Target, a DUF503 domain-containing protein from Chloroflexota: MQVLVFKIKIRLHDSRSLKNKRQFVKSTSTVIQKKFNVSIAEVEDQDLWQLATFGISISGNSSYHLRSQIFNIVKLIEESKENISIIDSYEEILTGF

Starting binder, a nanobody (VHH) of 120 residues: QVQLQESGGGLVQPGGSLRLSCAASGSLSRVLTVGWYRQDPGKGRELVALIYFNGSPRYAGSVKGRFTISRDNAKNTVYLEMSSLKPEDTAVYYCNARDFNSRGRLQDFWGQGTQVTVSS

Predicted complex (target, then binder):
Amino acid sequence: MQVLVFKIKIRLHDSRSLKNKRQFVKSTSTVIQKKFNVSIAEVEDQDLWQLATFGISISGNSSYHLRSQIFNIVKLIEESKENISIIDSYEEILTGF
Amino acid sequence: QVQLQESGGGLVQPGGSLRLSCAASGSLSRVLTVGWYRQDPGKGRELVALIYFNGSPRYAGSVKGRFTISRDNAKNTVYLEMSSLKPEDTAVYYCNARDFNSRGRLQDFWGQGTQVTVSS
Repeated sequence: MQVLVFKIKIRLHDSRSLKNKRQFVKSTSTVIQKKFNVSIAEVEDQDLWQLATFGISISGNSSYHLRSQIFNIVKLIEESKENISIIDSYEEILTGF
Repeated sequence: QVQLQESGGGLVQPGGSLRLSCAASGSLSRVLTVGWYRQDPGKGRELVALIYFNGSPRYAGSVKGRFTISRDNAKNTVYLEMSSLKPEDTAVYYCNARDFNSRGRLQDFWGQGTQVTVSS
């Protein structure tokens, strides 16, 4: 068994309130959970209007397939709203389970 | 890791067309994105067009309908077909690929750039 852990930090250039950011986080998390059957949560920057940081984990048996799923998630995030930027990301695949 | 080589830039009149090519030394089918950015002197690089690993294209609003991006995986080559060129399209155009590096971070790989000049 392999587990992919992924953290992604996103700047929301058009966000004008904490409410705007939280709407983005909720809608994006819901869509990702439905499409990919993954664990996702906002893990950092909860009080910042223009930053959203997601933590994601996925279990599987193929590092190639796990990485393809993360690529689809990144694409979905980039397409979910205009004028956003990925400013940092980190992935790691844990093995030996 | 990925080495990128642009070609096809040059001088063209407004309303003209150019085709940019980008040849890669590694596989472009397994990277997150491959595409084109452009840069005016003293400014940051801005997105022009890219293709995701699944073949889906994305365009900057300023070039949508005028530029077409395509990829030939057998040749490891990305093309940018530019039409209805405007003076505002004058820039150095860079081929770019994005993928995770060995430390697990998304990394950009860049070509040397090719100059596109639209004279007015």

Residues are numbered sequentially along each chain, not by an antibody scheme. The site on the target combines a helical face, running from Arg67 through Phe71 and Val74 to Lys75 and Glu78, with a neighbouring strand that includes Asp88 to Glu91. The nanobody's CDR1 and CDR2 loops meet the helix, while CDR3 reaches both helix and strand.

All structures and outcomes here are computed predictions, untested by experiment. Each variant carries one or two swaps in the binder and is compared with the template, the best design up to that point.

## Variant 1

Arg58→Ile in CDR2 is paired with Leu106→Ile in CDR3. Arg58 only grazes target Glu78, and Leu106 makes a backbone hydrogen bond to target Ser89. The pair is predicted to be very harmful, and the binder cannot be placed with confidence. Removing a positive charge near Glu78 could be responsible, as could branching the side chain next to a bonded backbone.

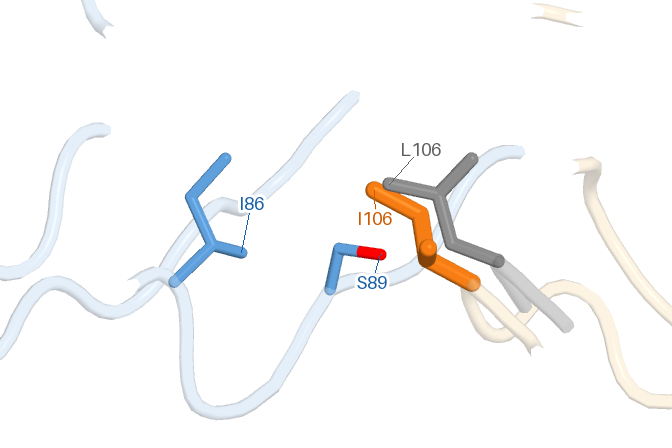
Leu106→Ile near target Ile86 and Ser89, with the old side chain in gray, the new one in orange and target residues in blue. In every panel, a dashed line is a polar contact in that particular model; a bond that most other predictions lack is treated as absent in the text.

## Variant 2

Gly104→Arg and Arg105→Lys alter adjacent CDR3 positions. Gly104 bonds backbone to backbone with target Glu91, while Arg105 forms a salt bridge with target Asp88 and rests against Tyr90. The combination is predicted to be harmful, and no reliable pose emerges. Lysine keeps the charge, so the loss of glycine's flexibility or of arginine's flat, broad tip may be the cause.

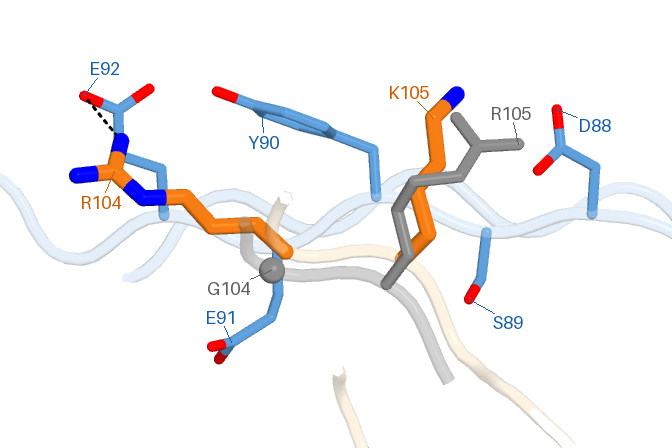
Gly104→Arg and Arg105→Lys beside target residues Asp88 to Glu92.

## Variant 3

Asn54→Asp changes a CDR2 residue that only brushes target Asn72 and Lys75. This swap is predicted to be helpful, and the variant becomes the template. Asp54 forms a salt bridge with target Lys75, and binder Ser56 gains a hydrogen bond to the same lysine. Aspartate is close to asparagine in shape, so it probably adds a complementary charge without straining the loop.

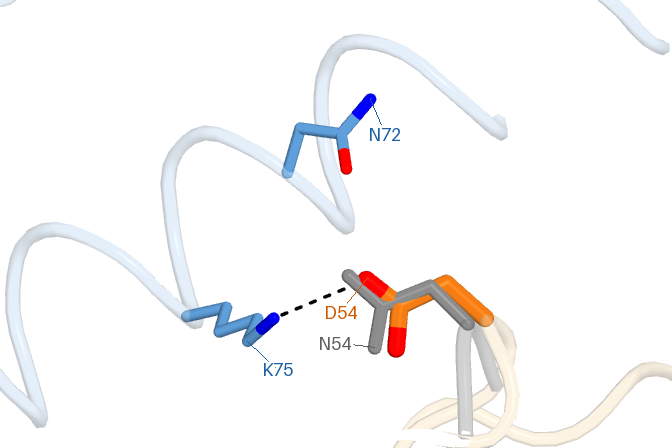
Asn54→Asp with target Asn72 and Lys75.

## Variant 4

Gly104→Thr adds a side chain where CDR3 pairs with the backbone of target Glu91. The change is predicted to be harmful. Threonine preserves that bond and adds further contact with Glu91, including another hydrogen bond, but binder Phe100 loses touch with target Ile70. A branched residue may distort the loop enough to outweigh its local gains.

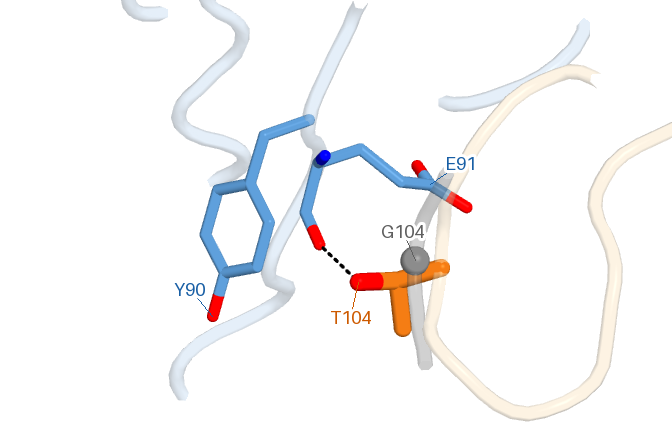
Gly104→Thr next to target Tyr90 and Glu91.

## Variant 5

Arg30→Gly in CDR1 accompanies Asp54→Asn. In the template, Arg30 makes only marginal contact with target Phe71, whereas Asp54 holds the salt bridge to target Lys75. Together the swaps are predicted to be harmful. Gly30 remains marginal, but the salt bridge disappears, along with the bond from binder Ser56 to Lys75. Undoing the earlier gain is the likeliest explanation, though Gly30 may contribute.

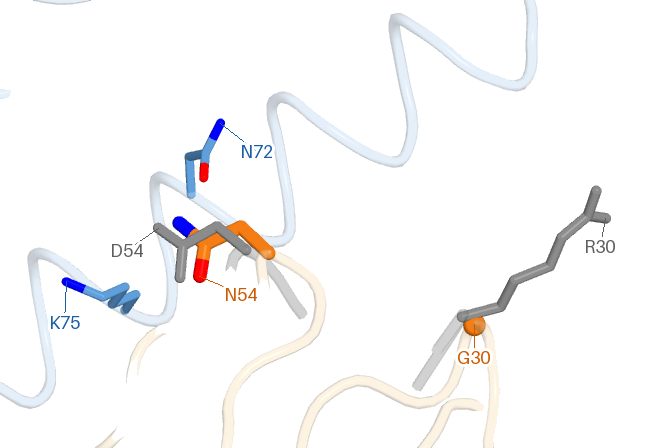
Asp54→Asn and Arg30→Gly, shown with target Asn72 and Lys75.

## Variant 6

Phe100→His replaces a CDR3 ring that lies against target Phe6, Arg67, Ile70, Phe71 and Glu91. The swap is predicted to be harmless, with no clear gain, so the template stays. His100 lies along target Ser89, Tyr90 and Glu91 instead, hydrogen bonding to Ser89 and Glu91, and binder Leu106 now bonds to the backbone of Ser89. Polar contacts with the strand appear to compensate for the lost hydrophobic ones.

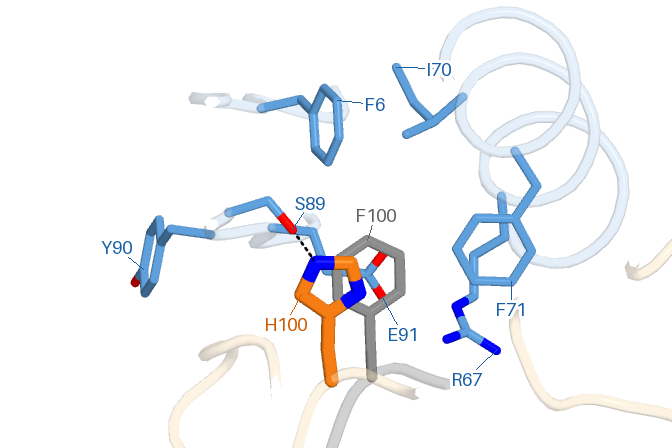
Phe100→His among target Phe6, Arg67, Ile70, Phe71 and Ser89 to Glu91.

## Variant 7

Leu32→Gly in CDR1 is combined with Phe53→Tyr in CDR2. Leu32 covers target Phe71 and Val74, and Phe53 meets target Phe71 and Asn72. The result is predicted to be very harmful, leaving the binder's position uncertain. Glycine probably opens a gap over the hydrophobic patch, and the tyrosine hydroxyl may also fit poorly.

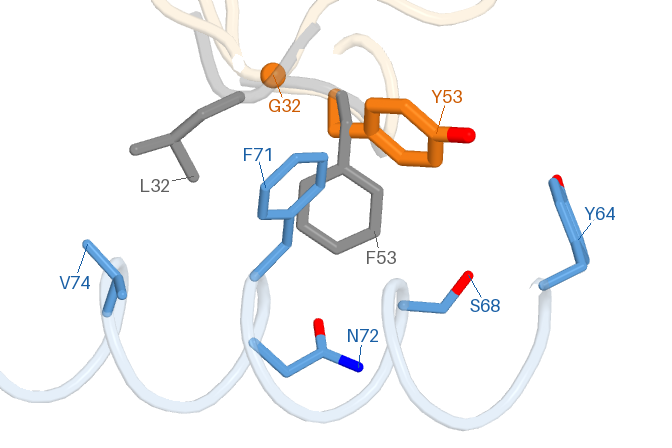
Phe53→Tyr and Leu32→Gly near target Phe71, Asn72 and Val74, with the variant laid onto the earlier design's pose.

## Variant 8

Arg103→Trp alters a CDR3 residue that scarcely reaches target Tyr90. It is predicted to be harmless but no improvement, and is not kept. Tryptophan is just as peripheral, and binder Arg105 loses its contact with Tyr90. This side chain likely sits too far from the target for its chemistry to matter much.

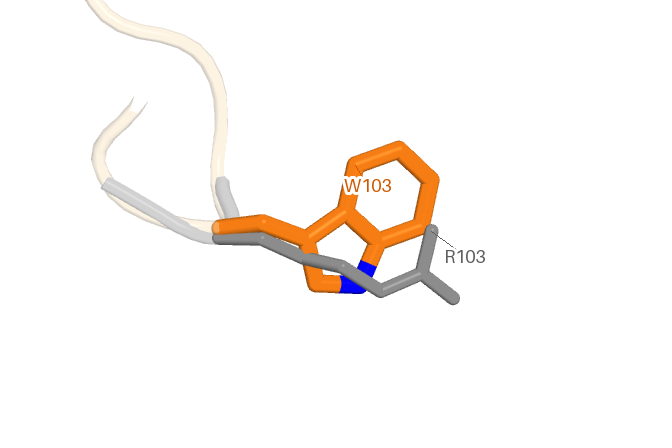
Arg103→Trp, with no target residue close enough to be drawn.

## Variant 9

Tyr52→Asn in CDR2 comes with Gly104→Asn. Tyr52 leans on target Lys75 and hydrogen bonds to Glu78, while Gly104 pairs with the backbone of target Glu91. These swaps are predicted to be very harmful, and no dependable pose is found. Asparagine presumably lacks tyrosine's reach and surface, and a side chain at 104 may again disturb the loop.

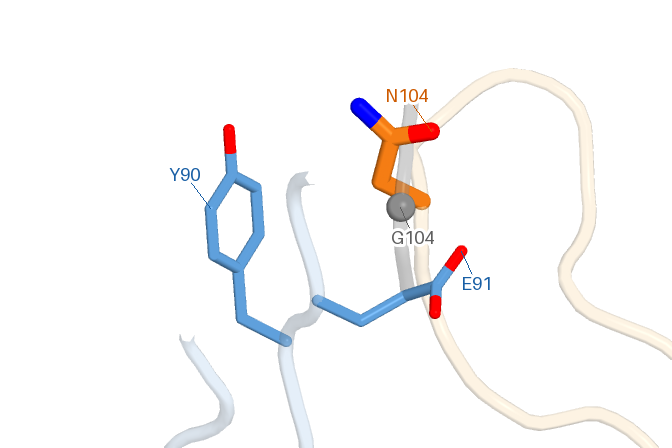
Gly104→Asn beside target Tyr90 and Glu91.

## Variant 10

Arg103→Tyr and Leu106→Asn both fall in CDR3, where Arg103 skims target Tyr90 and the Leu106 backbone bonds to target Ser89. The variant is predicted to be very harmful, and its placement is unresolved. Since position 103 tolerates tryptophan, suspicion falls mainly on the polar replacement for Leu106, although that swap is not tested alone.

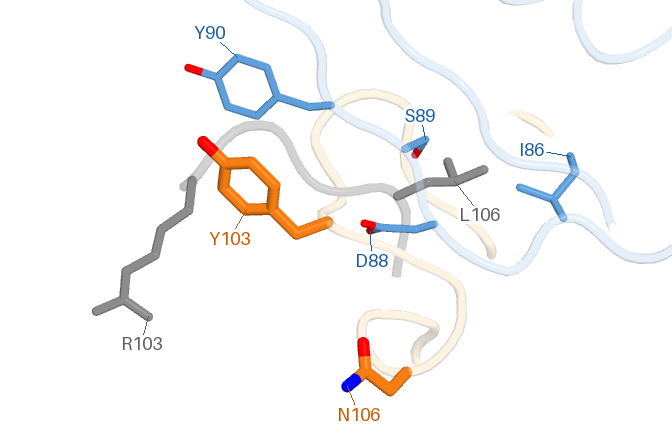
Leu106→Asn and Arg103→Tyr near target Ile86, Asp88, Ser89 and Tyr90, with the variant laid onto the earlier design's pose.

## Variant 11

Leu32→Ile and Phe53→His change the residues that flank target Phe71, with Leu32 also touching target Val74 and Phe53 touching target Asn72. The pair is predicted to be very harmful. Ile32 keeps Phe71 but loses Val74, while His53 keeps Phe71 and trades Asn72 for a hydrogen bond to target Ser68. Binder Tyr52 and Leu106 also lose their bonds to target Glu78 and Ser89, suggesting that a poorer fit here loosens the wider interface.

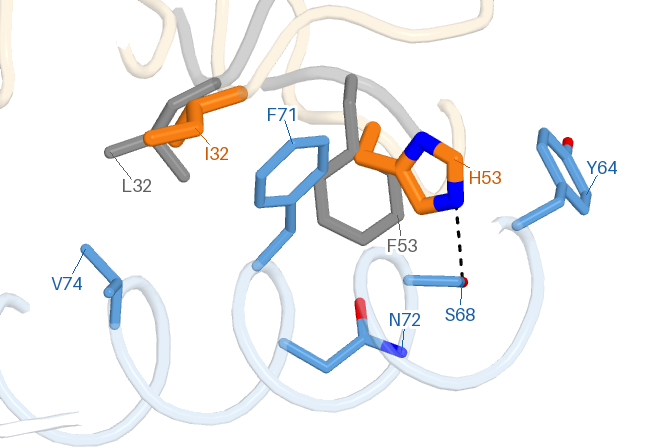
Phe53→His and Leu32→Ile around target Ser68, Phe71, Asn72 and Val74.

## Variant 12

Tyr52→Asp and Leu106→Glu replace the tyrosine that contacts target Lys75 and Glu78 and the leucine whose backbone bonds to target Ser89. The two acids are predicted to be very harmful, with no trustworthy pose. Although the target's Lys75 is nearby, Asp52 may be repelled by its Glu78 and Glu79, and Glu106 would bring charge close to its hydrophobic Ile86.

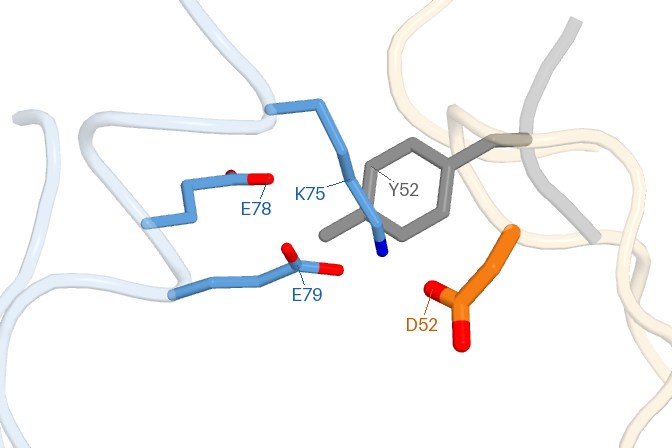
Tyr52→Asp with target Lys75, Glu78 and Glu79.

## Variant 13

Arg105→His removes the arginine that bridges to target Asp88 and lies against Tyr90. The swap is predicted to be harmless, about level with the template, which is retained. His105 hydrogen bonds to target Asp88 and the Ser89 backbone and still touches Tyr90. A flat hydrogen-bonding side chain seems sufficient here, even without a full charge.

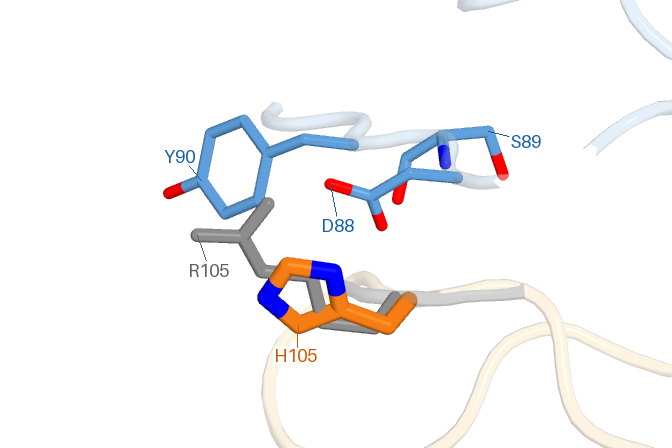
Arg105→His against target Asp88, Ser89 and Tyr90.

## Variant 14

Leu32→Phe is paired with Asp108→Glu in CDR3. Leu32 sits on target Phe71 and Val74, while Asp108 has no persistent contact with the target. The combination is predicted to be very helpful and becomes the template.

Phe32 keeps both of leucine's partners and extends to target Lys75, whereas Glu108 still makes no lasting contact. In CDR2, Tyr52 gains target Glu79, Phe53 gains target Lys75, and Arg58 forms a salt bridge with target Glu78. In CDR3, Phe100 leaves target Ile70 and Glu91, and the Gly104 backbone switches from target Glu91 to Ser89. The larger ring plausibly seats the binder more closely on the helix, but an indirect effect of Glu108 cannot be excluded.

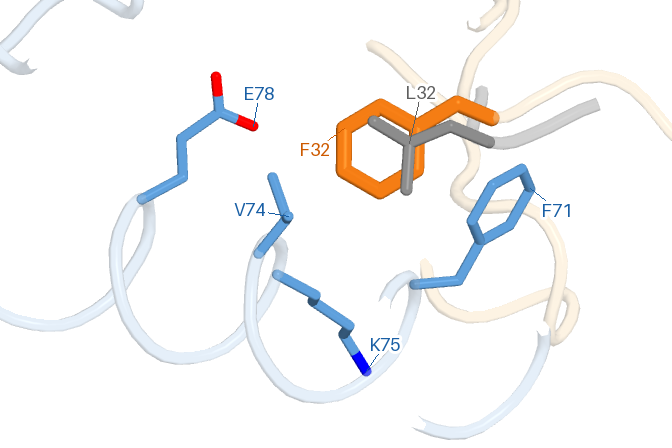
Leu32→Phe with target Phe71, Val74, Lys75 and Glu78.

## Variant 15

Tyr52→Asn and Phe53→Leu remove adjacent CDR2 rings. Tyr52 now contacts target Lys75, Glu78 and Glu79, and Phe53 contacts target Phe71, Asn72 and Lys75. This is predicted to be very harmful. The binder adopts a different pose, with Asn52 against target Tyr90 and Glu91, bonding to the latter's backbone, and Leu53 without a stable partner. The rings together probably anchor CDR2 to the helix.

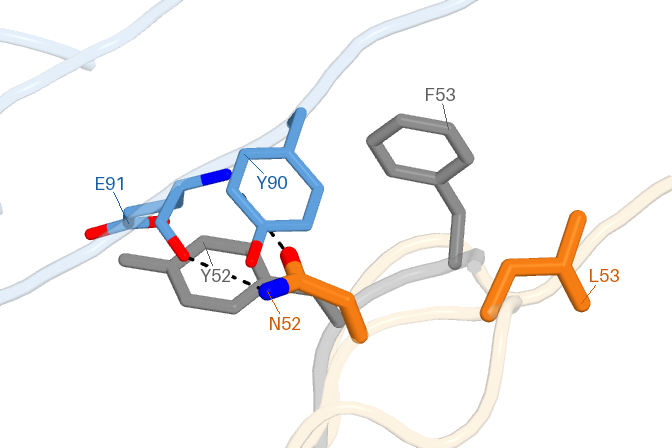
Tyr52→Asn and Phe53→Leu, shown with target Tyr90 and Glu91 and with the old binder laid onto the new pose.

## Variant 16

Arg98→Lys and Leu106→Ser both lie in CDR3. Arg98 forms a salt bridge with target Glu78, and Leu106 rests on target Ile86 while bonding to Ser89 through its backbone. The swaps are predicted to be very harmful. Neither new residue holds a contact, and the binder shifts toward target Arg67, Ser68 and Ile70, losing the Arg58 bridge to Glu78 and other CDR2 contacts. Lysine may not reproduce arginine's geometry, and serine offers Ile86 little hydrophobic surface.

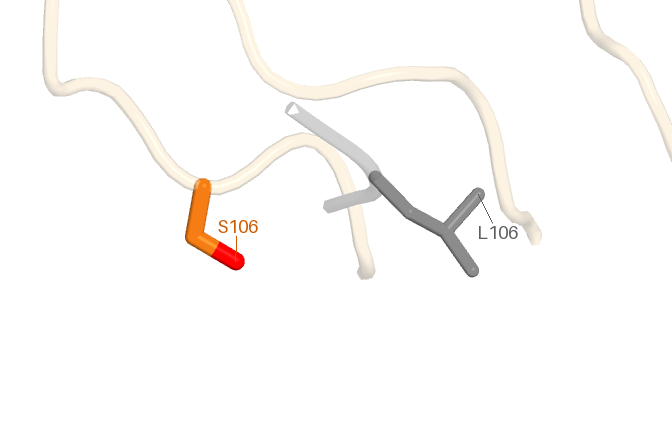
Leu106→Ser, with the old binder laid onto the new pose and no target residue close enough to be drawn.

## Variant 17

Tyr52→Arg and Gly104→Trp replace the ring beside target Lys75, Glu78 and Glu79 and the glycine bonded to target Ser89. The pairing is predicted to be very harmful, and the binder finds no convincing position. Arginine could suit the glutamates but may be repelled by Lys75, while tryptophan may overcrowd the CDR3 loop.

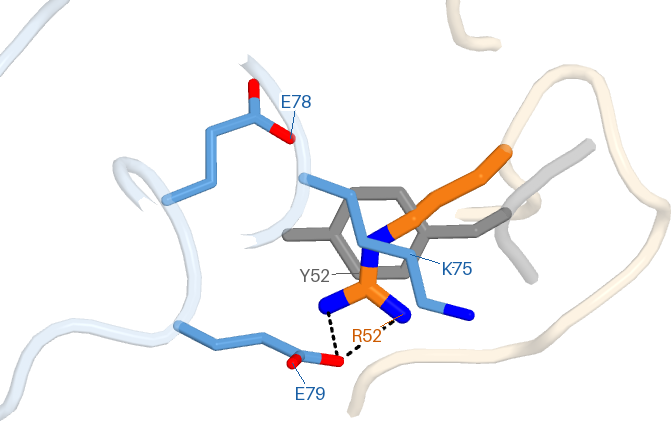
Tyr52→Arg near target Lys75, Glu78 and Glu79.

## Variant 18

Phe100→Gly is combined with Gly104→Gln. Phe100 covers target Phe71 and Val74 and makes a backbone bond to Arg67, while Gly104 bonds to target Ser89. The changes are predicted to be very harmful, and the pose is again undetermined. Unlike histidine, glycine at 100 offers nothing in place of the phenyl ring, and glutamine may restrict the backbone at 104.

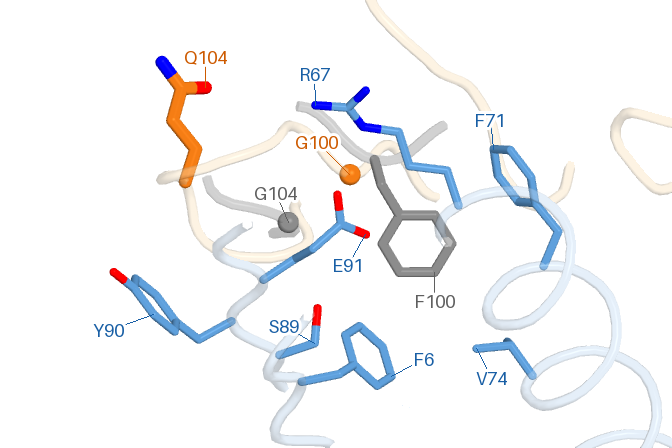
Phe100→Gly and Gly104→Gln among target Arg67, Phe71, Val74 and Ser89 to Glu91.

## The best design and what the target favors

The best design is variant 14, which carries Leu32→Phe, Asn54→Asp and Asp108→Glu: QVQLQESGGGLVQPGGSLRLSCAASGSLSRVFTVGWYRQDPGKGRELVALIYFDGSPRYAGSVKGRFTISRDNAKNTVYLEMSSLKPEDTAVYYCNARDFNSRGRLQEFWGQGTQVTVSS

It is predicted to be far better than the starting nanobody, although its modelled interface is only moderately confident.

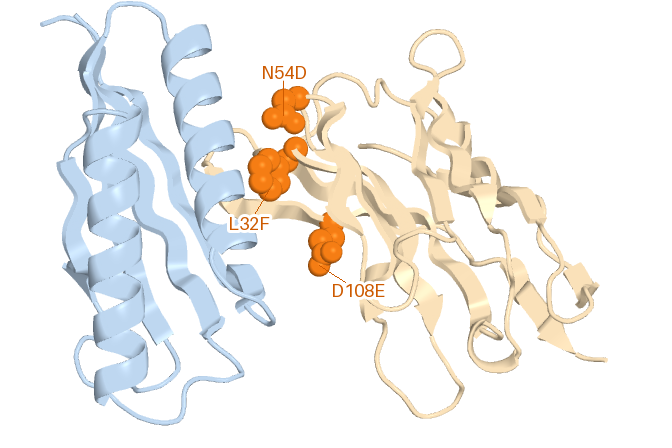
The whole final complex, with the target in pale blue, the binder in pale orange and side chains that differ from the start as orange spheres.

The predictions favor aromatic cover for the target's Phe71, Val74 and Lys75, supplied by binder Phe32, Tyr52, Phe53 and Phe100. Around that patch they favor matched charges. Binder Asp54 pairs with target Lys75, supported by Ser56, and is the only gain traced to a single swap. Binder Arg58 and Arg98 pair with target Glu78, and binder Asp99 with target Arg67.

Along the target's strand, the predictions favor backbone hydrogen bonds from CDR3, with glycine at binder position 104, leucine at 106 against target Ile86, and arginine or histidine at 105 facing target Asp88. Histidine at 100 and tryptophan at 103 are also tolerated, though these alternatives, like His105, are tested only on an earlier template.

The predictions argue against adding a side chain at binder position 104, even one that makes extra contacts, and against removing the charge at 54. Shrinking position 32 or replacing Tyr52, Phe53 or Leu106 also looks best avoided, with the caution that this evidence comes entirely from paired swaps.